# Tuning a minibinder against a WXG100 family protein

The starting design is a 63-residue minibinder that lays its second and third helices against a largely helical protein, a WXG100 family type VII secretion target.

Target sequence: MESELSDVRDELIELQQATDEAHAELTRLQEELGDAAQWTEEQHVTWRDAWEDAREPWWLLDTALEHYSDTIGLDRDELEAMVQKAAGHVPPPVED

Starting binder sequence: RRRRRRRWSKRAREIVEEAEENVDSAESAREFLAEILSQQKFFSPYDLFFLFDVYLELLERLQ

The predicted pose of the binder on its target:
Amino acid sequence: MESELSDVRDELIELQQATDEAHAELTRLQEELGDAAQWTEEQHVTWRDAWEDAREPWWLLDTALEHYSDTIGLDRDELEAMVQKAAGHVPPPVED
Amino acid sequence: RRRRRRRWSKRAREIVEEAEENVDSAESAREFLAEILSQQKFFSPYDLFFLFDVYLELLERLQ
């Protein structure tokens, strides 16, 4: 029982890390590319590839969080916060 | 293929409905994406990825 929960926790942490890494890359790329209305086709394809890389781990993470929170009866937001903390999730920077 | 609607906020769904009525070209689709990115701080990750998915569906349909 406890080892099953540890396995679930480890799976969620891996998914969160993959999602965070892809999202960070997407965000960095968006800042580099500038205003999306002005992107060239090459810039748009670059962004689309980065988003597609981020979509899969995010969808897997979202589905797993919902599934396990529902199965265990844990608050989804509480589970997500625990996983984010364990995965080293970086909070949004302070506004300028 | 049943999706739970609660994952998407009311705001995000309203934006999608407006986009489906008003986005009629690749140029307007790009402006839609640019607006989403300018408001990125106000959306949860669920909303953002949903909106990006809508953008690409609109763009594909218009091409």

All structures and binding outcomes here come from computation, not experiment.

From helix 3, the binder's Tyr46, Phe49, Phe52, Tyr55 and Leu56 cover a stretch of target surface that includes Trp47, Trp51 and Trp58. From helix 2, Leu33 and Leu37 meet target Trp39. The binder's Arg7 and Asp53 form salt bridges with target Asp62 and Arg55, respectively.

Each step makes substitutions in the working design, the best binder so far, and is judged against it.

## Step 1: R7E and L33W

If R7E and L33W are made, does binding suffer? Yes, it is predicted to suffer badly.

The variant cannot be placed on the target with confidence, so its contacts are unknown. Glutamate at loop position 7 reverses the charge that pairs with target Asp62, and tryptophan may be too bulky where Leu33 fits against target Ala36, Trp39 and Trp47. Either could be responsible, and neither is kept.

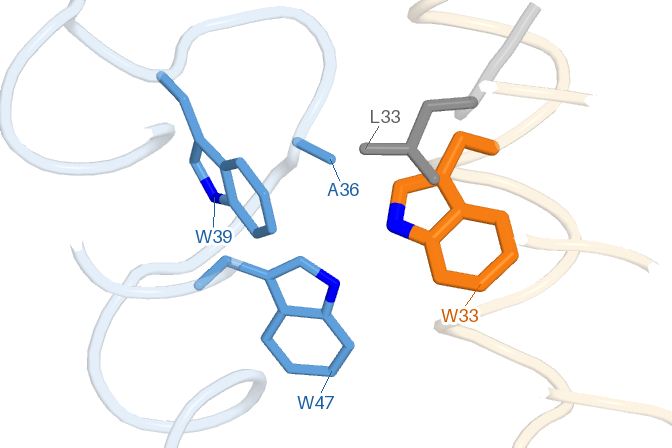
L33W near target Ala36, Trp39 and Trp47, with the old side chain in gray, the new one in orange and target residues in blue. Each close-up shows one of several predicted models, with close polar atoms joined by dashes; the description keeps to bonds found in a majority of the models.

## Step 2: P45Q

Does the P45Q variant gain or lose affinity? It gains predicted affinity.

Pro45, in binder helix 3, only grazes target Trp58. Glutamine hydrogen-bonds to target Gln16, Asp20 and His23 and rests against the histidine. Its amide can both donate and accept hydrogen bonds, which probably suits this polar patch and outweighs some packing lost by binder Leu33 and Tyr55. P45Q joins the working design.

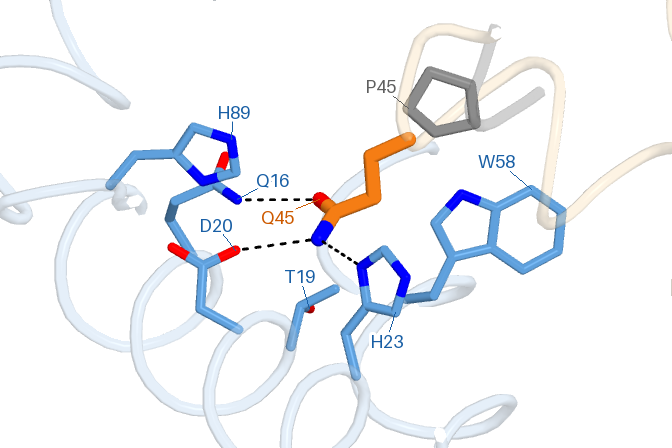
P45Q with target Gln16, Asp20, His23 and Trp58.

## Step 3: E60D

Which binds more tightly, the E60D variant or the working design? Neither; they look equivalent in the prediction.

At this position in binder helix 3, neither glutamate nor the shorter aspartate makes a lasting contact with the target. Glu60 stays.

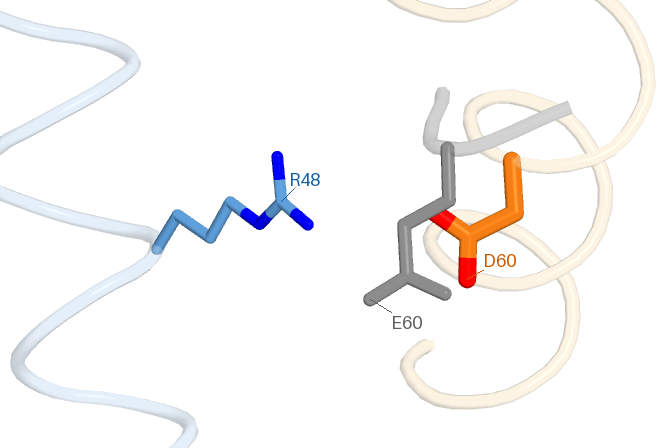
E60D near target Arg48.

## Step 4: F50M and L56Y

Do F50M and L56Y make a better binder? Yes, the variant is predicted to be better.

Both sit in helix 3. Met50 lies against target Trp58, as Phe50 does. Tyr56 keeps leucine's contacts with target Arg48 and Trp51, adds Trp47 and hydrogen-bonds to the backbone of Arg48. A broad ring with a polar tip plausibly fits well here, though the pair shares the credit. Both are carried forward.

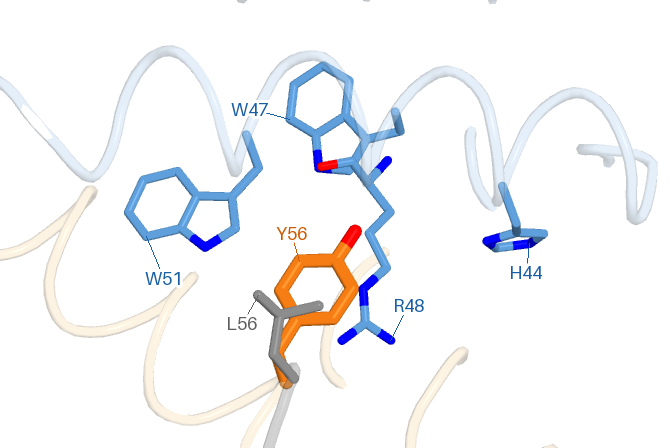
L56Y among target His44, Trp47, Arg48 and Trp51.

## Step 5: K41M and F42N

Do K41M and F42N loosen the binder's hold? No, the modelled hold is about the same.

These helix 2 positions face the target's C-terminal tail. Met41 settles against target Pro93, which lysine only brushes, while Asn42 gives up phenylalanine's contact with target Glu95. The changes may cancel, or the tail may matter little. Neither is adopted.

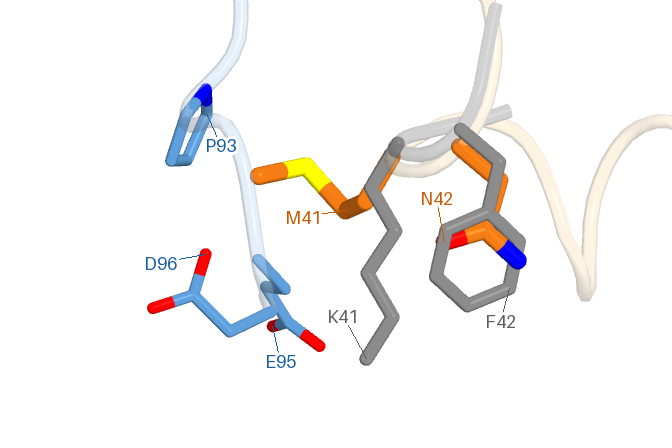
K41M and F42N beside target Pro93, Glu95 and Asp96.

## Step 6: A26V, Y46R and D53E

Do A26V, Y46R and D53E affect binding? They seem to: predicted binding improves.

Binder position 26, in helix 2, has no steady target contact before or after. In helix 3, Arg46 replaces a loosely touching tyrosine and forms a salt bridge with target Asp62, despite the nearby positive charge of target Arg76. Glu53 keeps aspartate's contact with target Trp51, reaches Trp58 and pairs with Arg55. Better charge matching is a likely explanation, but no substitution is isolated. All three enter the working design.

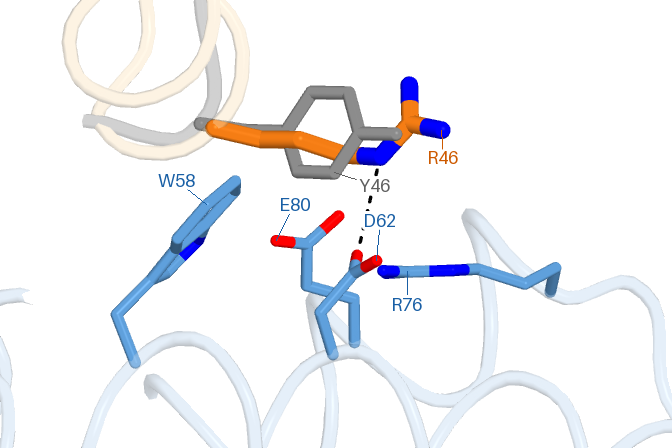
Y46R with target Trp58, Asp62, Arg76 and Glu80.

## Step 7: L33Q, R46K and L48F

Would binding suffer with L33Q, R46K and L48F? Yes, it is expected to weaken.

Gln33 gains a hydrogen bond to target His44, and Phe48 in helix 3 rests on target His23 much as leucine does. Lys46, however, loses the bridge to target Asp62 while remaining near target Arg76, so it may be left with repulsion alone. Binder Ala34 also loses its packing on target Ala36 and Ala37. The set is dropped.

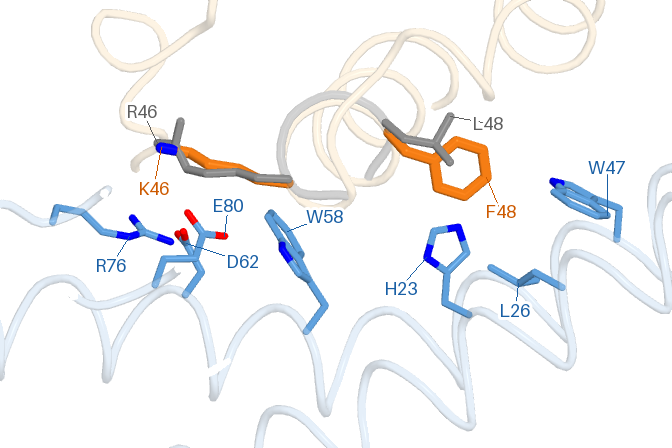
R46K and L48F with target His23, Trp58, Asp62 and Arg76.

## Step 8: Q40A and E60D

With Q40A and E60D, is affinity gained or lost? It is gained, by prediction.

Alanine in helix 2 gives up Gln40's hydrogen bond to target Gln30, but the backbone of binder Leu37 now bonds to that residue, perhaps because the small side chain leaves room. Asp60 forms a salt bridge with target Arg48. E60D alone is neutral in step 3, which hints at a role for Q40A, but the surrounding design has since changed. Both are kept.

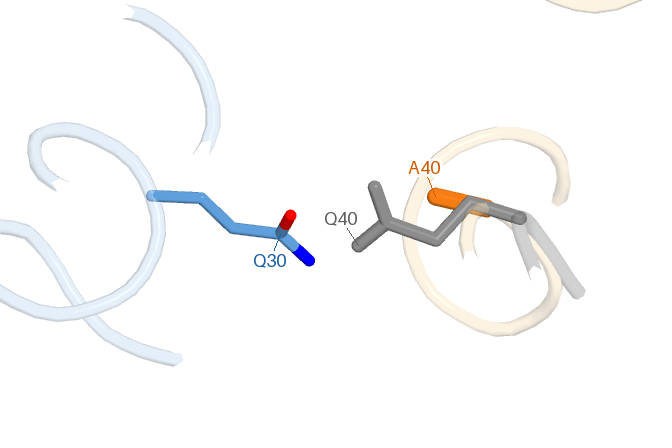
Q40A beside target Gln30.

## Step 9: R46N and Y56W

Which is the tighter binder, the variant with R46N and Y56W or the working design? The working design, by a wide predicted margin.

Binder Arg46 by now pairs with target Asp77 and Glu80. Neutral asparagine exchanges those bridges for a hydrogen bond to target Trp58. Trp56 keeps target Trp51 but shifts from Arg48 to Arg55, and the bridge from binder Asp60 to target Arg48 disappears. Lost charge pairing at either site could explain the drop. Both substitutions are discarded.

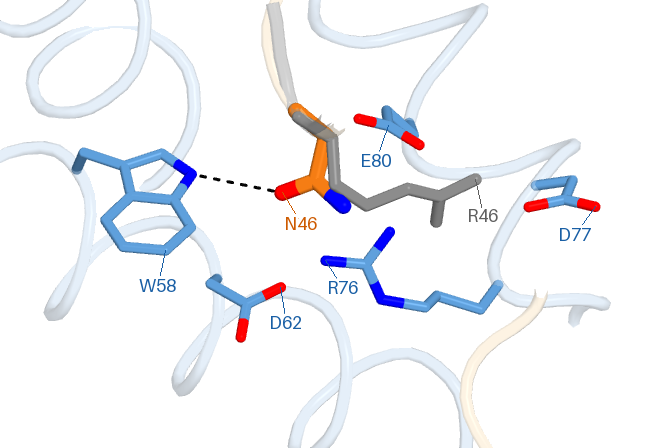
R46N with target Trp58, Arg76, Asp77 and Glu80.

## Step 10: F52M

Is the F52M version a better binder? No, the two are computed to be on par.

Methionine in helix 3 lies against target Trp47 and Trp51 just as phenylalanine does, suggesting that a long hydrophobic side chain serves without a ring. Phe52 remains.

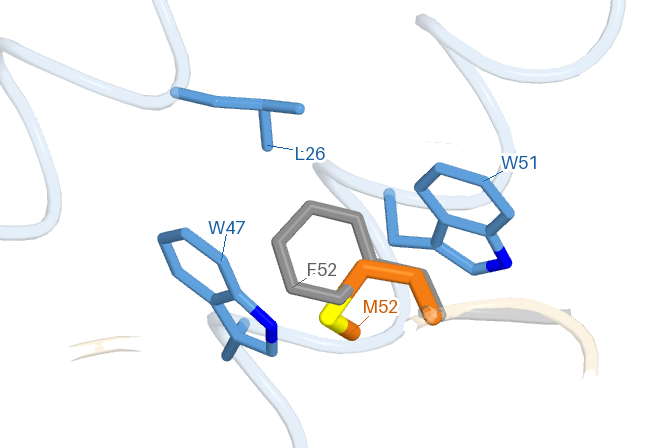
F52M against target Leu26, Trp47 and Trp51.

## Step 11: F42Y, F43L and F52M

Is the hold reduced by F42Y, F43L and F52M? No, the predicted hold is essentially unchanged.

Tyr42 leaves target Glu95 and merely skims target Pro92. Leu43, in a binder loop, skims the same proline, where phenylalanine has no steady contact. Met52 again covers target Trp47 and Trp51. None is retained.

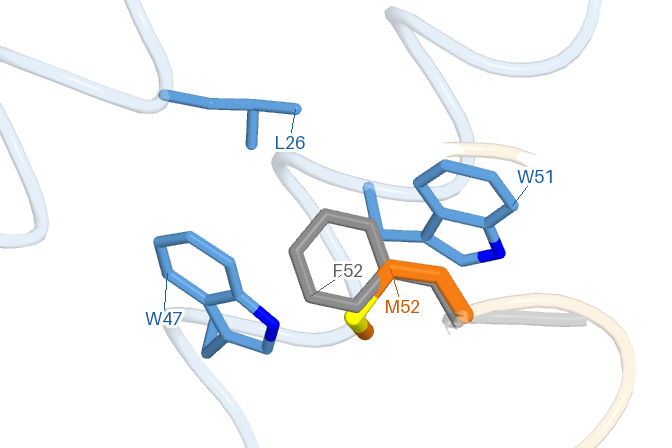
F52M with target Leu26, Trp47 and Trp51.

## Step 12: W8L, Q45R and Y56F

Do W8L, Q45R and Y56F change how well the binder binds? They seem to: predicted binding weakens sharply.

Binder loop position 8 makes no lasting contact either way. Arg45 forms a salt bridge with target Asp20 but surrenders glutamine's hydrogen bonds to target Gln16, Asp20 and His23. Phe56 still lies against target Arg48 and Trp51 and adds Trp47, while binder Arg7 and Arg46 lose their bridges to target Asp77. The broken network at position 45 is a plausible cause, though not a proven one. The working design stands.

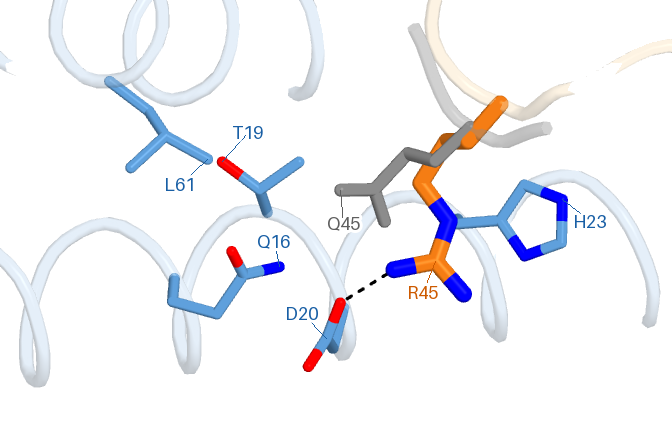
Q45R with target Gln16, Thr19, Asp20 and His23.

## Step 13: K41P

If K41P is made, does binding suffer? No, it is predicted to hold steady.

Lys41 has no stable partner here, and proline only brushes target Pro92 and Pro93. Proline often disrupts helices, but this position near the end of helix 2 appears to tolerate it. Lysine stays.

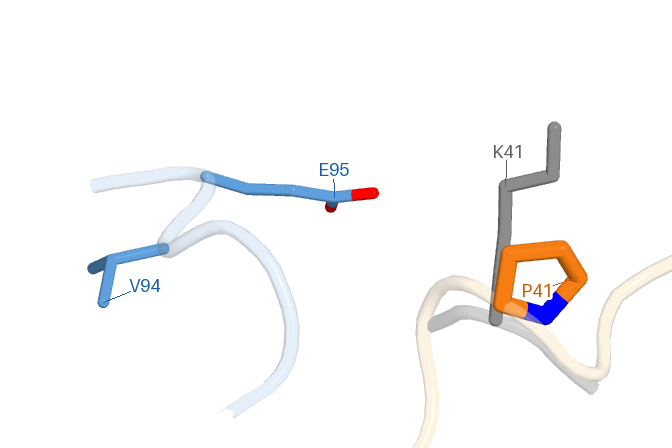
K41P near target Val94 and Glu95.

## Step 14: F42Y and F52M

Does a variant with F42Y and F52M gain or lose affinity? Neither; computed affinity is conserved.

Tyr42 keeps the contact with target Glu95 and adds Pro93, and Met52 preserves the packing against target Trp47 and Trp51. Binder Leu37 loses its packing with target Gln30, and Phe49 with target Leu26, at no evident net cost. The pair is not adopted.

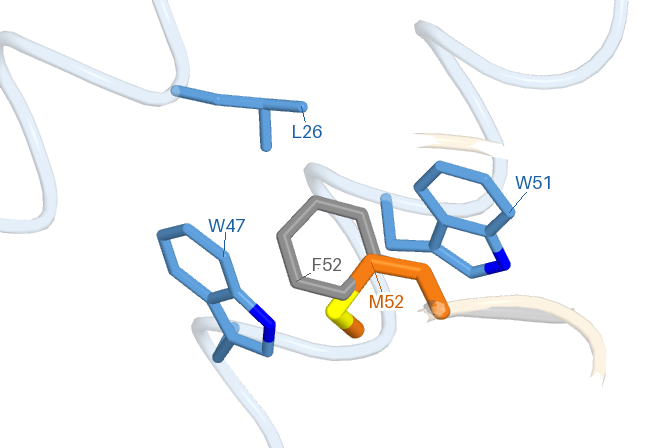
F52M beside target Leu26, Trp47 and Trp51.

## Step 15: F49A and M50F

Which binds more tightly, the working design or its variant with F49A and M50F? The prediction favors the working design.

Binder Phe49 reaches across the interface to target Thr19, His23, Leu26, Trp51, Ala54 and Trp58. Alanine keeps only Trp58, and binder Gln45 loses target His23 as well. Phe50 makes no steady contact, where methionine at least grazes Trp58. The space left by the missing ring at 49 is the likeliest cause. Neither substitution is kept.

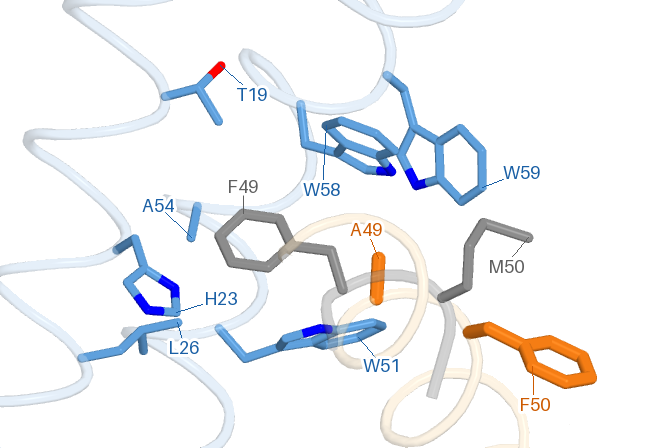
F49A and M50F with target His23, Leu26, Trp51, Ala54 and Trp58.

## Step 16: F49Y and F52V

Do F49Y and F52V give a better binder? No, they give a much poorer one in the prediction.

Tyr49 hydrogen-bonds to target His23 and touches Arg55 but loses Thr19 and Trp51, while binder Gln45 loses its bonds to target Gln16 and Asp20. Val52 reaches target Trp51 but no longer Trp47. The added hydroxyl may disturb the polar patch, and valine may be too short where methionine suffices. Both are rejected.

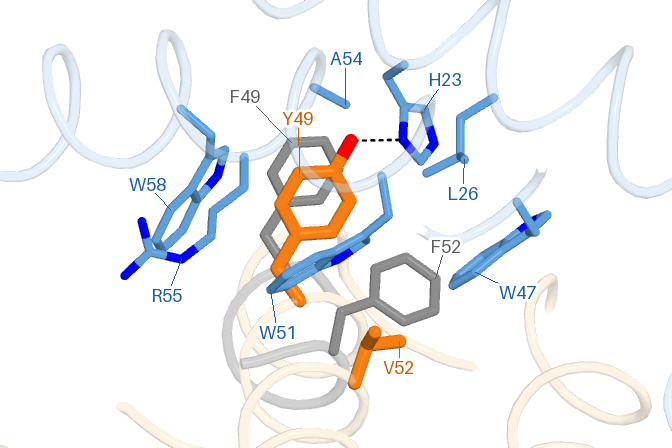
F49Y and F52V with target His23, Leu26, Trp47, Trp51 and Trp58.

## Step 17: R30K and E53D

Do R30K and E53D weaken the hold on the target? No, it is expected to stay about the same.

Lys30, in helix 2, reproduces arginine's salt bridge with target Glu41 and its contact with His44. Asp53 loses glutamate's packing against target Trp51 and Arg55 but keeps the bridge to Arg55. Charge seems to matter more than exact shape at these positions. The working design is unchanged.

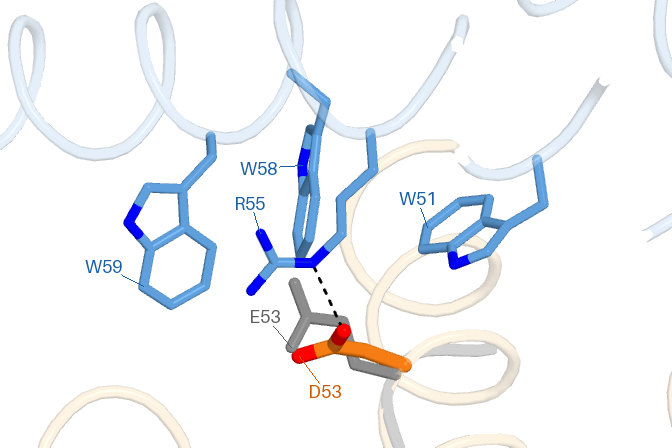
E53D with target Trp51, Arg55 and Trp58.

## Step 18: F42Y

Does F42Y alone affect binding? It does not appear to in the model.

The ring moves from target Glu95 to Pro93, again suggesting that the tail contributes little. The bridge from binder Arg7 to target Asp77 vanishes too, as in steps 10 and 13, so it is probably dispensable. Phe42 stays.

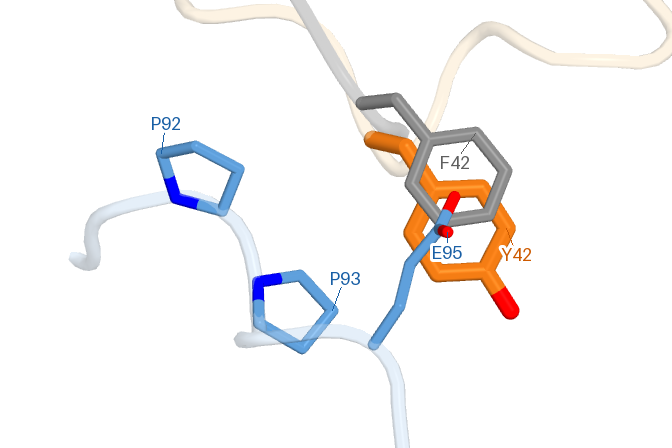
F42Y near target Pro92, Pro93 and Glu95.

## Step 19: R30M and L37Q

Would R30M and L37Q harm binding? Yes, predicted binding suffers.

Uncharged Met30 loses target Glu41 and His44 and rests on target Ala37 instead. Gln37 still touches target Gln30 and Trp39 but loses Trp47 and the backbone hydrogen bond to Gln30. Removing a charge pair and putting a polar group among tryptophans could each be costly. Neither is carried forward.

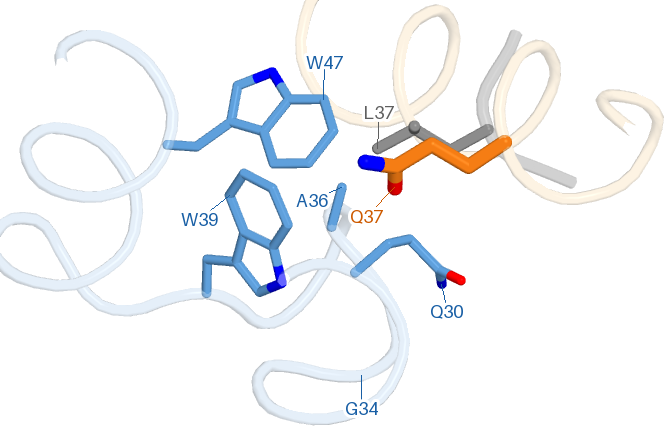
L37Q with target Gln30, Trp39 and Trp47.

## The resulting design

The best design overall comes from step 8 and carries A26V, Q40A, P45Q, Y46R, F50M, D53E, L56Y and E60D. It is predicted to bind far better than the starting design, with a confidently modelled interface.

Final binder sequence: RRRRRRRWSKRAREIVEEAEENVDSVESAREFLAEILSQAKFFSQRDLFMLFEVYYELLDRLQ

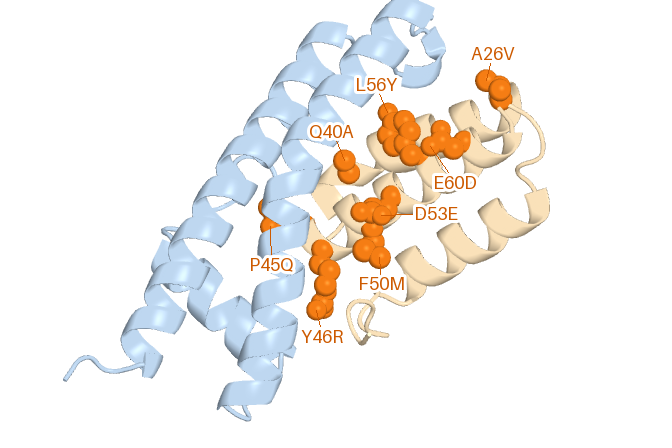
The whole final complex, with the target in pale blue, the binder in pale orange and side chains that differ from the start as orange spheres.

## What this target wants from a binder

The predictions favor a hydrophobic center laid over the target's tryptophans. On the binder, that means phenylalanine at 49, phenylalanine or methionine at 52, tyrosine at 56, and leucines at 33 and 37.

Around that center, they favor matched polar groups. Glutamine at binder position 45, the only substitution to improve the prediction on its own, serves target Gln16, Asp20 and His23. Arginine at 46 faces target Asp77 and Glu80, and arginine or lysine at 30 pairs with target Glu41. Acidic side chains at 53 and 60 meet target Arg55 and Arg48, with a small residue at 40 beside target Gln30. Binder positions 41 to 43 tolerate variety.

The changes to avoid are less certain, since each comes in combination with others. Predicted binding falls in variants that replace Gln45 or Arg46, shrink Phe49 or add a hydroxyl to it, shorten 52 to valine, swap Tyr56 for another aromatic residue, remove the charge at 30, make 33 bulky or polar, or make 37 polar.